# Side-chain changes in a minibinder against a bacterial phosphorylmutase

Our target is a probable carboxyvinyl-carboxyphosphonate phosphorylmutase from bacteria.

Target sequence: MTFKNLHNQNDPLLICNVWDVASTKIAEKLGFQAIGTSSAAIATLLGYEDGENMSFSELRYLVKRIIANTKLPLTVDLESGYSRKPSEIIAHIKKLVDLGVVGINIEDSIVNKERTLLNTQKFAKTISTIKEKLKNDNIDIFLNVRTDIFLLGQSNPVDETIKRIQYFEKAGADGIFIPCIEKENDIKMITGSSKLPINVMCMPNLPNFDKLKQLGVKRISMGNFLFDYMSNCFEQTLEEVLNSQSFNTIF

Starting minibinder: MRYFTKRDLRRLLRKMTRRDRMLAKYFFRRNGGKLSRELSKNFLNFLENHITPRDYRKAKRFFRRFR

Structure prediction before any mutation:
């Protein structure tokens, strides 16, 4: 089954977010159908602030290690493209495709001191330019377009998200990703507004997977929340070792 | 322009629940590690939608004292 067709199943596609080969092997062992990188987790792992502060070469290295160690389809969080120039974004995508990557996330915001939204029509033009070039070069990759209206805490986020989705769908997006949406009515309005598969991610008040299926969600991902949870567990374990002066708690 | 900083975040998070601290840290981290005055308004909108009303009221009071 192709990665695109995984978005048309009866149940939503559950993407396991990964940050290294070890997390990838666990996801494969547990029977996940697909994996995706988490840029926030990888940035933390490498000691960078979020927002394209690592180099594309560093990202590509981690992707290369991951894809060499799994049979699972891999989608890569390319953030804002690691460039503002469409030709450079396309070159980055082609390098990932050469490794065997089957999808990317690309987002309509950039971080320069703070996260800000890109102009809707200008970003949609970038998306259509990317999609046209890849089609002309016979490159098939799933383009999951992330919009950060909810993540940024914008006012009136459902209506603003729907407006952006219309541009991105027309521009050739294969899917839409809306981090930080969690209310059932918001999700229902958004899935009802687009024919594209809608991707939501882990949030504390996100409905369970059966409810998300009923609301029309086609893809569920984890963001960086699992990485943060594991880091906290490691910290707690280390505190127990220090407090007890023994290794008894890990056996 | 005065930014809402990591030190300001630490002060705000005092006495919030673990879950609500995680959400506040999430917004801060994903939005550049410091917040302008304008993005701080968006931070309050985010908190209103995601954390408990009790901890949201603490955040509103905190921002009245600093901005």
């Amino acid at each position: 089954m192709t990665f695109k067709n995984l978005h048309n199943q009866n149940d939503p596609l559950l993407i396991c977010n990964v940050w290294d080969v070890a997390s990838t092997k666990i996801a494969e062992k547990l029977g996940f159908q697909a994996i995706g990188t988490s840029s926030a987790a990888i940035a933390t792992l490498l000691g960078y602030e979020d927002g394209e502060n690592m180099s594309f070469s560093e990202l590509r290295y981690l992707v290369k290690r991951i894809i060499a160690n799994t049979k699972l389809p891999l989608t890569v969080d390319l953030e804002s493209g690691y460039s503002r120039k469409p030709s450079e974004i396309i070159a980055h995508i082609k390098k990932l495709v050469d490794l065997g990557v089957v999808g990317i996330n690309i987002e309509d915001s950039i971080v320069n001191k703070e996260r800000t939204l890109l102009n809707t029509q200008k970003f949609a033009k970038t998306i259509s330019t990317i999609k046209e070039k890849l089609k002309n070069d016979n490159i098939d990759i799933f383009l999951n377009v992330r919009t950060d209206i909810f993540l940024l805490g914008q006012s009136n986020p459902v209506d603003e998200t729907i407006k952006r989705i219309q541009y991105f769908e027309k521009a050739g997006a294969d899917g839409i990703f809306i981090p930080c949406i969690e209310k059932e009515n918001d999700i229902k309005m958004i899935t009802g507004s687009s024919k594209l598969p809608i991707n939501v991610m882990c949030m504390p008040n996100l409905p369970n997977f059966d409810k998300l299926k009923q609301l029309g969600v086609k893809r569920i991902s984890m963001g960086n929340f699992l990485f943060d949870y594991m880091s906290n567990c490691f910290e707690q374990t280390l505190e127990e070792v220090l407090n007890s002066q023994s290794f008894n708690t890990i056996f | 322009m005065r930014y809402f900083t990591k030190r300001d975040l630490r002060r705000l998070l005092r006495k919030m629940t673990r879950r609500d601290r995680m959400l506040a840290k999430y917004f801060f981290r994903r939005n550049g590690g410091k917040l302008s005055r304008e993005l701080s308004k968006n931070f309050l909108n985010f908190l209103e939608n995601h954390i408990t009303p009790r901890d949201y009221r603490k955040a509103k009071r905190f921002f009245r004292r600093f901005r």

All the structures and binding effects we discuss are predicted by computer, and none is measured in a laboratory.

## 1. Positions 27 and 46

With the starting design as the reference, we change phenylalanine 27 to valine in helix 2 and phenylalanine 46 to valine in helix 3. Their rings rest on the target's Leu152 and Cys180, respectively. The mutant ranks lower. It finds no reliable placement, perhaps because valine is too short to replace one or both rings.

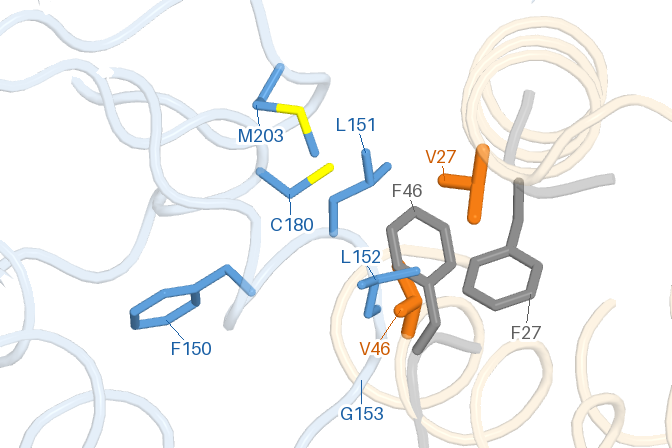
Both valine changes near target Leu152 and Cys180, with old side chains gray, new ones orange and target residues blue. Throughout, dashed lines are the polar contacts of just the one model drawn; only those that persist from model to model count as bonds in the text.

## 2. Positions 29 and 39

Next come arginine 29 to valine and leucine 39 to tyrosine. Arg29 forms a salt bridge with target Asp228, and Leu39 lies against target Glu114. The pair is predicted to be tolerated, ranking about level, so the reference stays. Val29 loses the bridge, while Tyr39 meets target Leu152 and hydrogen-bonds to the target's Arg115 backbone. Loss and gain may cancel.

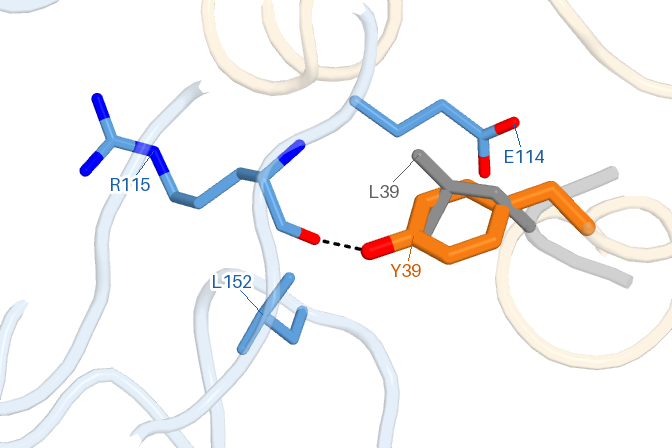
Leucine 39 to tyrosine, beside target Glu114, Arg115 and Leu152.

## 3. Position 23

In helix 2, we change leucine 23 to glutamine where it touches target Pro204. This is predicted to strengthen binding, and the mutant becomes the reference. Gln23 keeps that contact and hydrogen-bonds to target Glu182, which loses its bond to binder His50. A polar tip seems to suit this spot beside an acid.

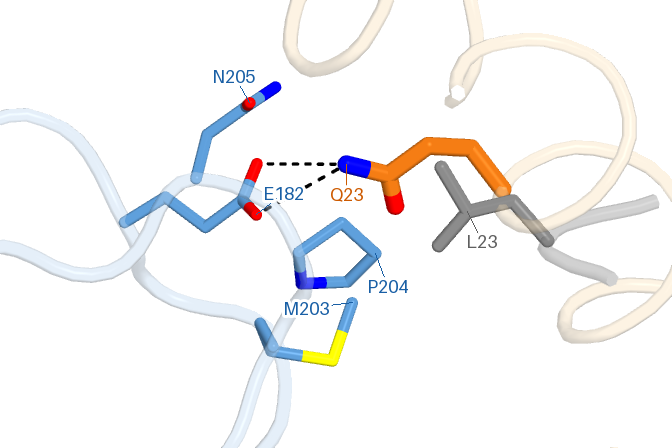
Leucine 23 to glutamine, with target Glu182 and Pro204.

## 4. Positions 31 and 42

Now consider asparagine 31 to methionine with asparagine 42 to histidine. Asn31 hydrogen-bonds to the target backbone at Arg115 and Leu151, and Asn42 touches target Gly153. The mutant underperforms badly in silico. His42 bonds to the Leu151 backbone, but Met31 only grazes the target, and the binder shifts, losing its Arg19 contacts. Asn31's bonds may help position helix 2.

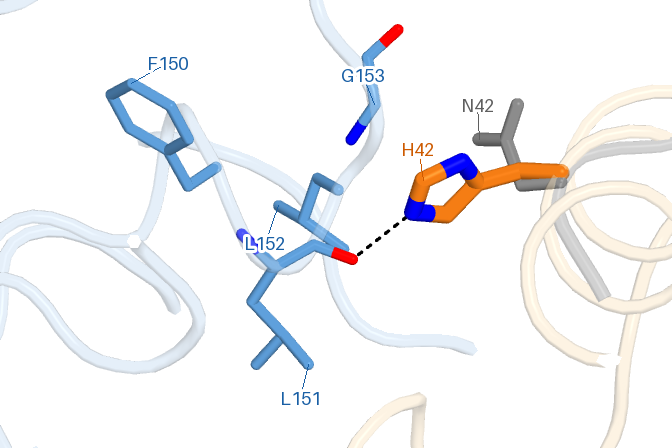
Asparagine 42 to histidine near target Leu151 and Gly153, with the old binder overlaid on the new pose.

## 5. Position 50

What about histidine 50 to tryptophan? From helix 3, His50 leans on target Glu182 and hydrogen-bonds to the target's Asn205 and Cys180 backbone. The change is predicted to be very damaging. Trp50 presses against target Phe150, Cys180 and Glu182 but makes neither bond, suggesting that bulk cannot replace polar contacts here.

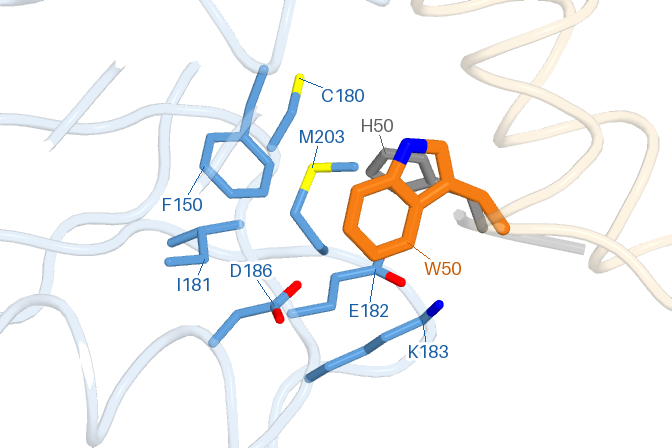
Histidine 50 to tryptophan, among target Phe150, Cys180 and Glu182.

## 6. Positions 26 and 46

We pair tyrosine 26 to phenylalanine with phenylalanine 46 to glutamine. Tyr26 nestles among the target's Cys180, Met201, Met203 and Phe225, while Phe46 covers its Leu151 and Cys180. This mutant ranks far lower. No dependable complex emerges, so we cannot separate the missing hydroxyl from the missing ring.

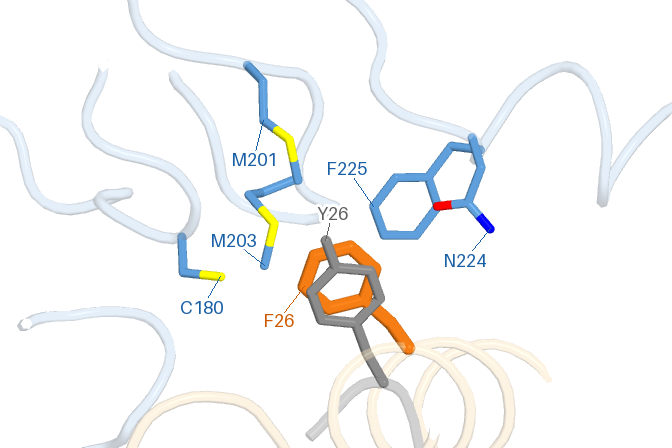
Tyrosine 26 to phenylalanine, with target Cys180, Met201 and Phe225.

## 7. Positions 31 and 45

Take asparagine 31 to isoleucine and asparagine 45 to glutamine. Asn31 holds the target backbone at Arg115 and Leu151, and Asn45 hydrogen-bonds to target Gly153 and Ser155. The changes are predicted to weaken binding greatly. The binder's placement becomes uncertain. Isoleucine has no amide and glutamine holds one farther out, so either could disrupt those bonds.

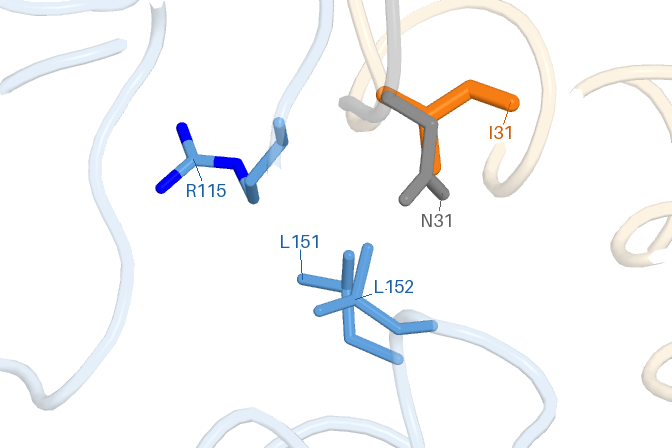
Asparagine 31 to isoleucine, near target Arg115, Leu151 and Leu152.

## 8. Positions 27 and 32

Here we change phenylalanine 27 to methionine and, in the loop after helix 2, glycine 32 to tyrosine. Phe27 now only brushes target Leu151 through Gly153, and Gly32 skims target Lys113. The mutant ranks far below the reference. Met27 reaches Leu152, but binder Asn31 and Asn45 lose bonds to target Arg115 and Ser155. The loop may need glycine's flexibility, or the ring may support its neighbors.

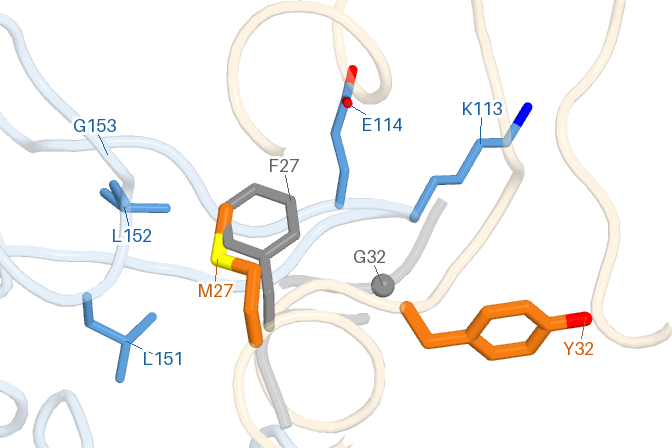
Phenylalanine 27 to methionine and glycine 32 to tyrosine, near target Leu152 and Lys113.

## 9. Position 46

Now we make just one change, phenylalanine 46 to glutamine, over target Leu151 and Cys180. It is predicted to be severely damaging. Again there is no trustworthy pose, probably because this patch needs a large nonpolar partner. This change alone could account for mutant 6, leaving the value of Tyr26's hydroxyl unknown.

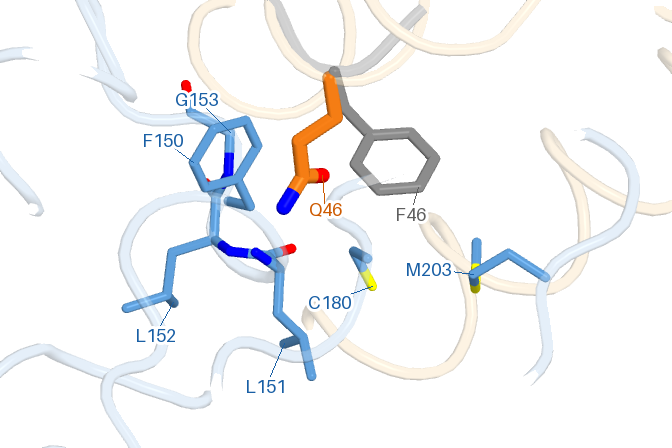
Phenylalanine 46 to glutamine, overlaid on the reference pose near target Leu151 and Cys180.

## 10. Positions 42 and 50

Along helix 3, we try asparagine 42 to serine and histidine 50 to asparagine. Asn42 touches target Gly153, and His50 engages target Cys180, Glu182 and Asn205. The mutant underperforms in silico. Asn50 hydrogen-bonds to those same partners but no longer lies snugly on Glu182, and Ser42 hardly reaches the target. The smaller side chains may fit too loosely.

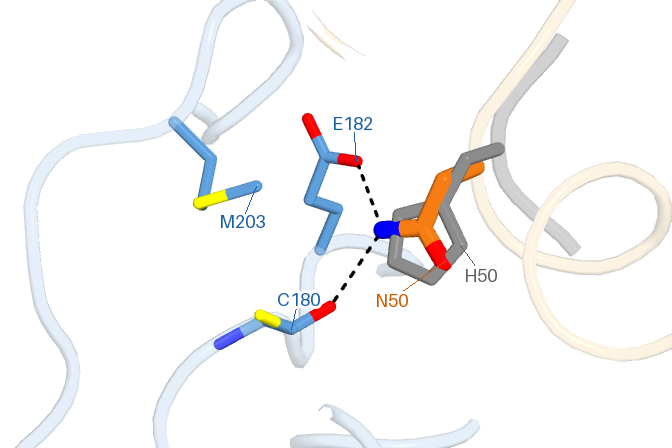
Histidine 50 to asparagine, beside target Cys180 and Glu182.

## 11. Positions 39 and 67

Next are leucine 39 to lysine in helix 3 and arginine 67 to leucine at the binder's end. Neither old residue has a steady target contact in the reference. The mutant ranks higher, and both changes carry forward. Lys39 lies along target Glu114 and bonds to the target's Arg115 backbone, which binder Asn31 releases. Leu67 makes no lasting contact, so a positive charge near Glu114 is a plausible explanation, though we have not isolated it.

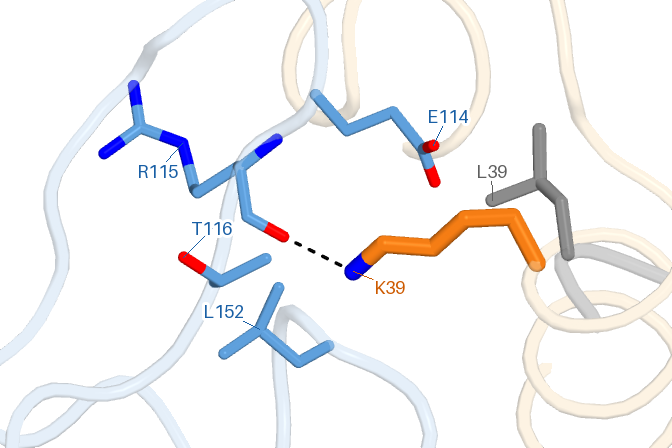
Leucine 39 to lysine, with target Glu114 and Arg115.

## 12. Positions 30 and 32

We combine arginine 30 to glutamine with glycine 32 to tyrosine. Arg30 forms a salt bridge with target Asp50, despite the target's positive Arg115 and Arg146 nearby, and Gly32 grazes target Lys113. The pair is predicted to weaken binding. Gln30 bonds to Arg115 and Tyr32 to the Asp50 backbone, but these gains may not repay the lost bridge or loop flexibility.

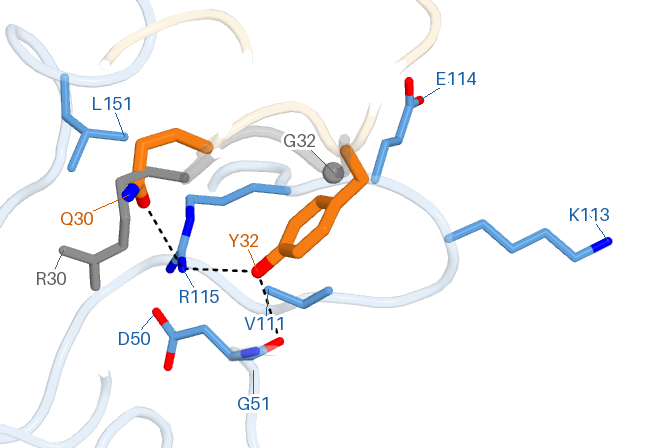
Arginine 30 to glutamine and glycine 32 to tyrosine, around target Asp50, Val111 and Arg115.

## 13. Positions 19 and 27

In helix 2, we change arginine 19 to lysine and phenylalanine 27 to leucine. Arg19 hydrogen-bonds to the target's Pro204 backbone and Asn205, and Phe27 rests on target Leu152. In silico, the mutant underperforms by a wide margin. Lys19 touches Pro204 without either bond, and Leu27 contacts target Leu151 instead. Preserving charge and hydrophobicity is apparently not enough.

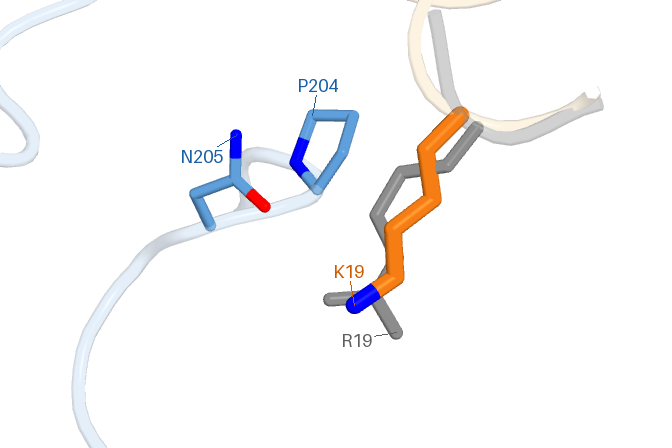
Arginine 19 to lysine, beside target Pro204 and Asn205.

## 14. Positions 26 and 46

Consider tyrosine 26 to histidine with phenylalanine 46 to arginine. Both rings contact the target's Leu151 and Cys180, and Tyr26 also reaches its Met201 and Phe225. The mutant ranks much lower. It has no convincing placement, which fits the idea that this largely nonpolar surface disfavors more polar partners.

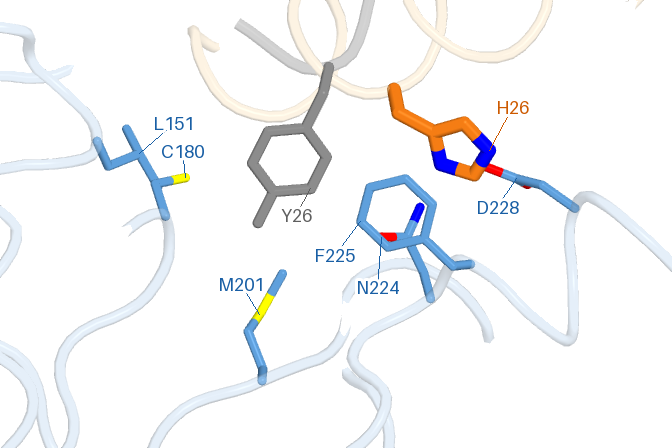
Tyrosine 26 to histidine, among target Leu151, Cys180, Met201 and Phe225.

## 15. Positions 19 and 46

Now come arginine 19 to phenylalanine and phenylalanine 46 to valine. Arg19 bonds to target Pro204 and Asn205, while Phe46 covers target Leu151 and Cys180. Binding is predicted to weaken sharply. Phe19 sits on Pro204 without hydrogen bonds, and Val46 scarcely reaches its patch. Position 46 probably needs size as well as hydrophobicity, although either change could be responsible.

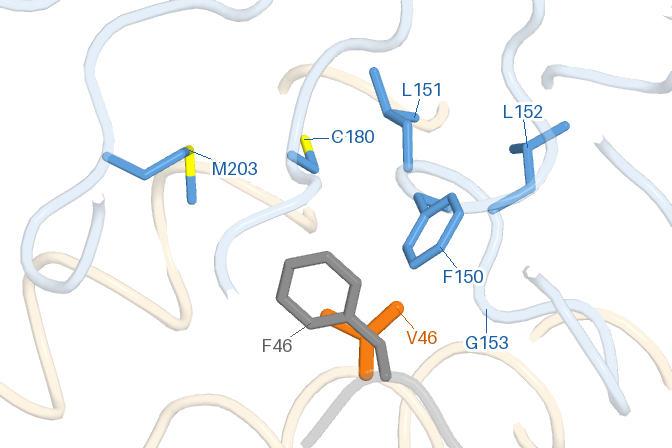
Phenylalanine 46 to valine, near target Leu151 and Cys180.

## 16. Positions 22 and 34

We change methionine 22 to tryptophan in helix 2 and lysine 34 to arginine in the loop. Met22 touches target Phe225, and Lys34 has no steady target partner. The mutant outperforms the reference in silico and replaces it. Trp22 spans target Phe225 and Asp228, and binder Asn49 gains a bond to target Lys183. Arg34 merely approaches the like-charged target Lys113, so the broad ring is the likelier contributor, though it is not tested alone.

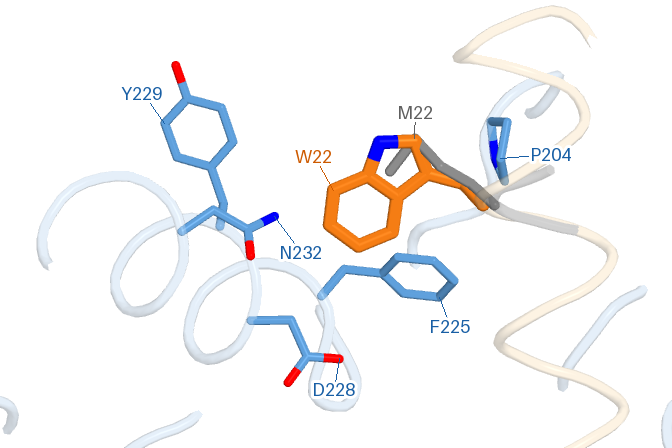
Methionine 22 to tryptophan, with target Phe225 and Asp228.

## 17. Positions 30 and 31

Take arginine 30 to histidine with asparagine 31 to glutamate. Arg30 bridges to target Asp50 and bonds to target Arg115 and Asn224, while Asn31 bonds to the target's Leu151 backbone. The pair is predicted to be highly damaging. His30 hydrogen-bonds to Asp50 and touches Leu151, but the bridge is gone and Glu31 makes only glancing contact. The thinner polar network is a likely cause.

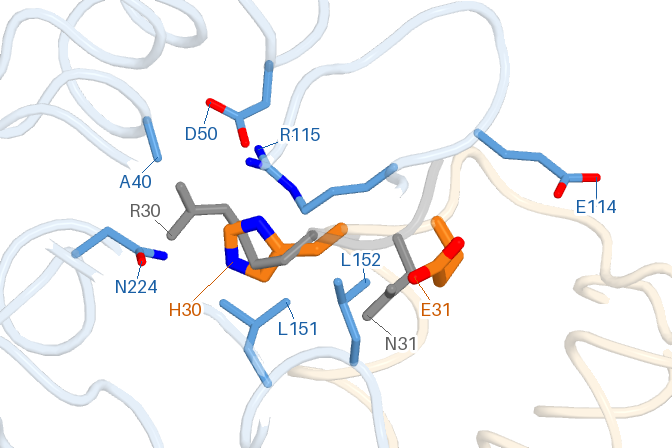
Arginine 30 to histidine and asparagine 31 to glutamate, near target Asp50, Arg115 and Leu151.

## What this target wants

Our best design is mutant 16, which carries Trp22, Gln23, Arg34, Lys39 and Leu67. It ranks far higher than the start, and its interface is predicted with confidence.

Its sequence: MRYFTKRDLRRLLRKMTRRDRWQAKYFFRRNGGRLSREKSKNFLNFLENHITPRDYRKAKRFFRRFL

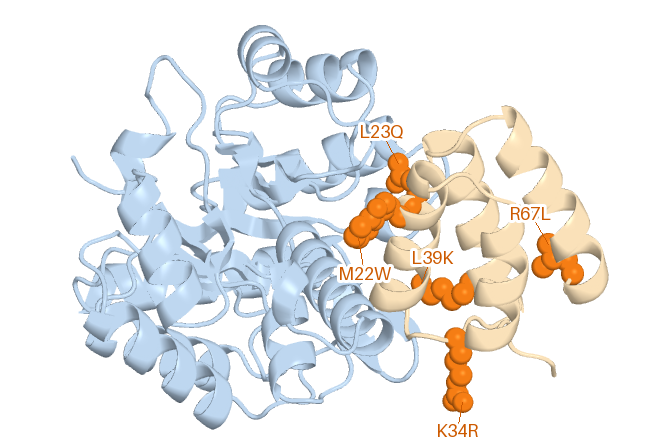
The final complex, with the target pale blue, the binder pale orange and side chains that differ from the start as orange spheres.

The predictions favor an aromatic center on the binder. The clearest case is Phe46, over target Cys180. Beside it, Tyr26 meets target Met201 and Phe225, Phe27 meets target Leu152, and Trp22 also covers Phe225, although the evidence for these three comes from paired changes.

Around that center, they favor polar side chains with suitable reach. Gln23 and His50 sit by target Glu182, Arg19 by target Pro204, Arg30 by target Asp50 and Lys39 by target Glu114, while Asn31 bonds to the target backbone.

They argue against a small or polar residue at binder position 46 and against tryptophan at 50. Every mutant replacing Arg19, Arg30, Asn31 or Gly32 also ranks lower, always alongside another change. On this target, the predictions favor keeping the central rings and preserving the hydrogen bonds around them.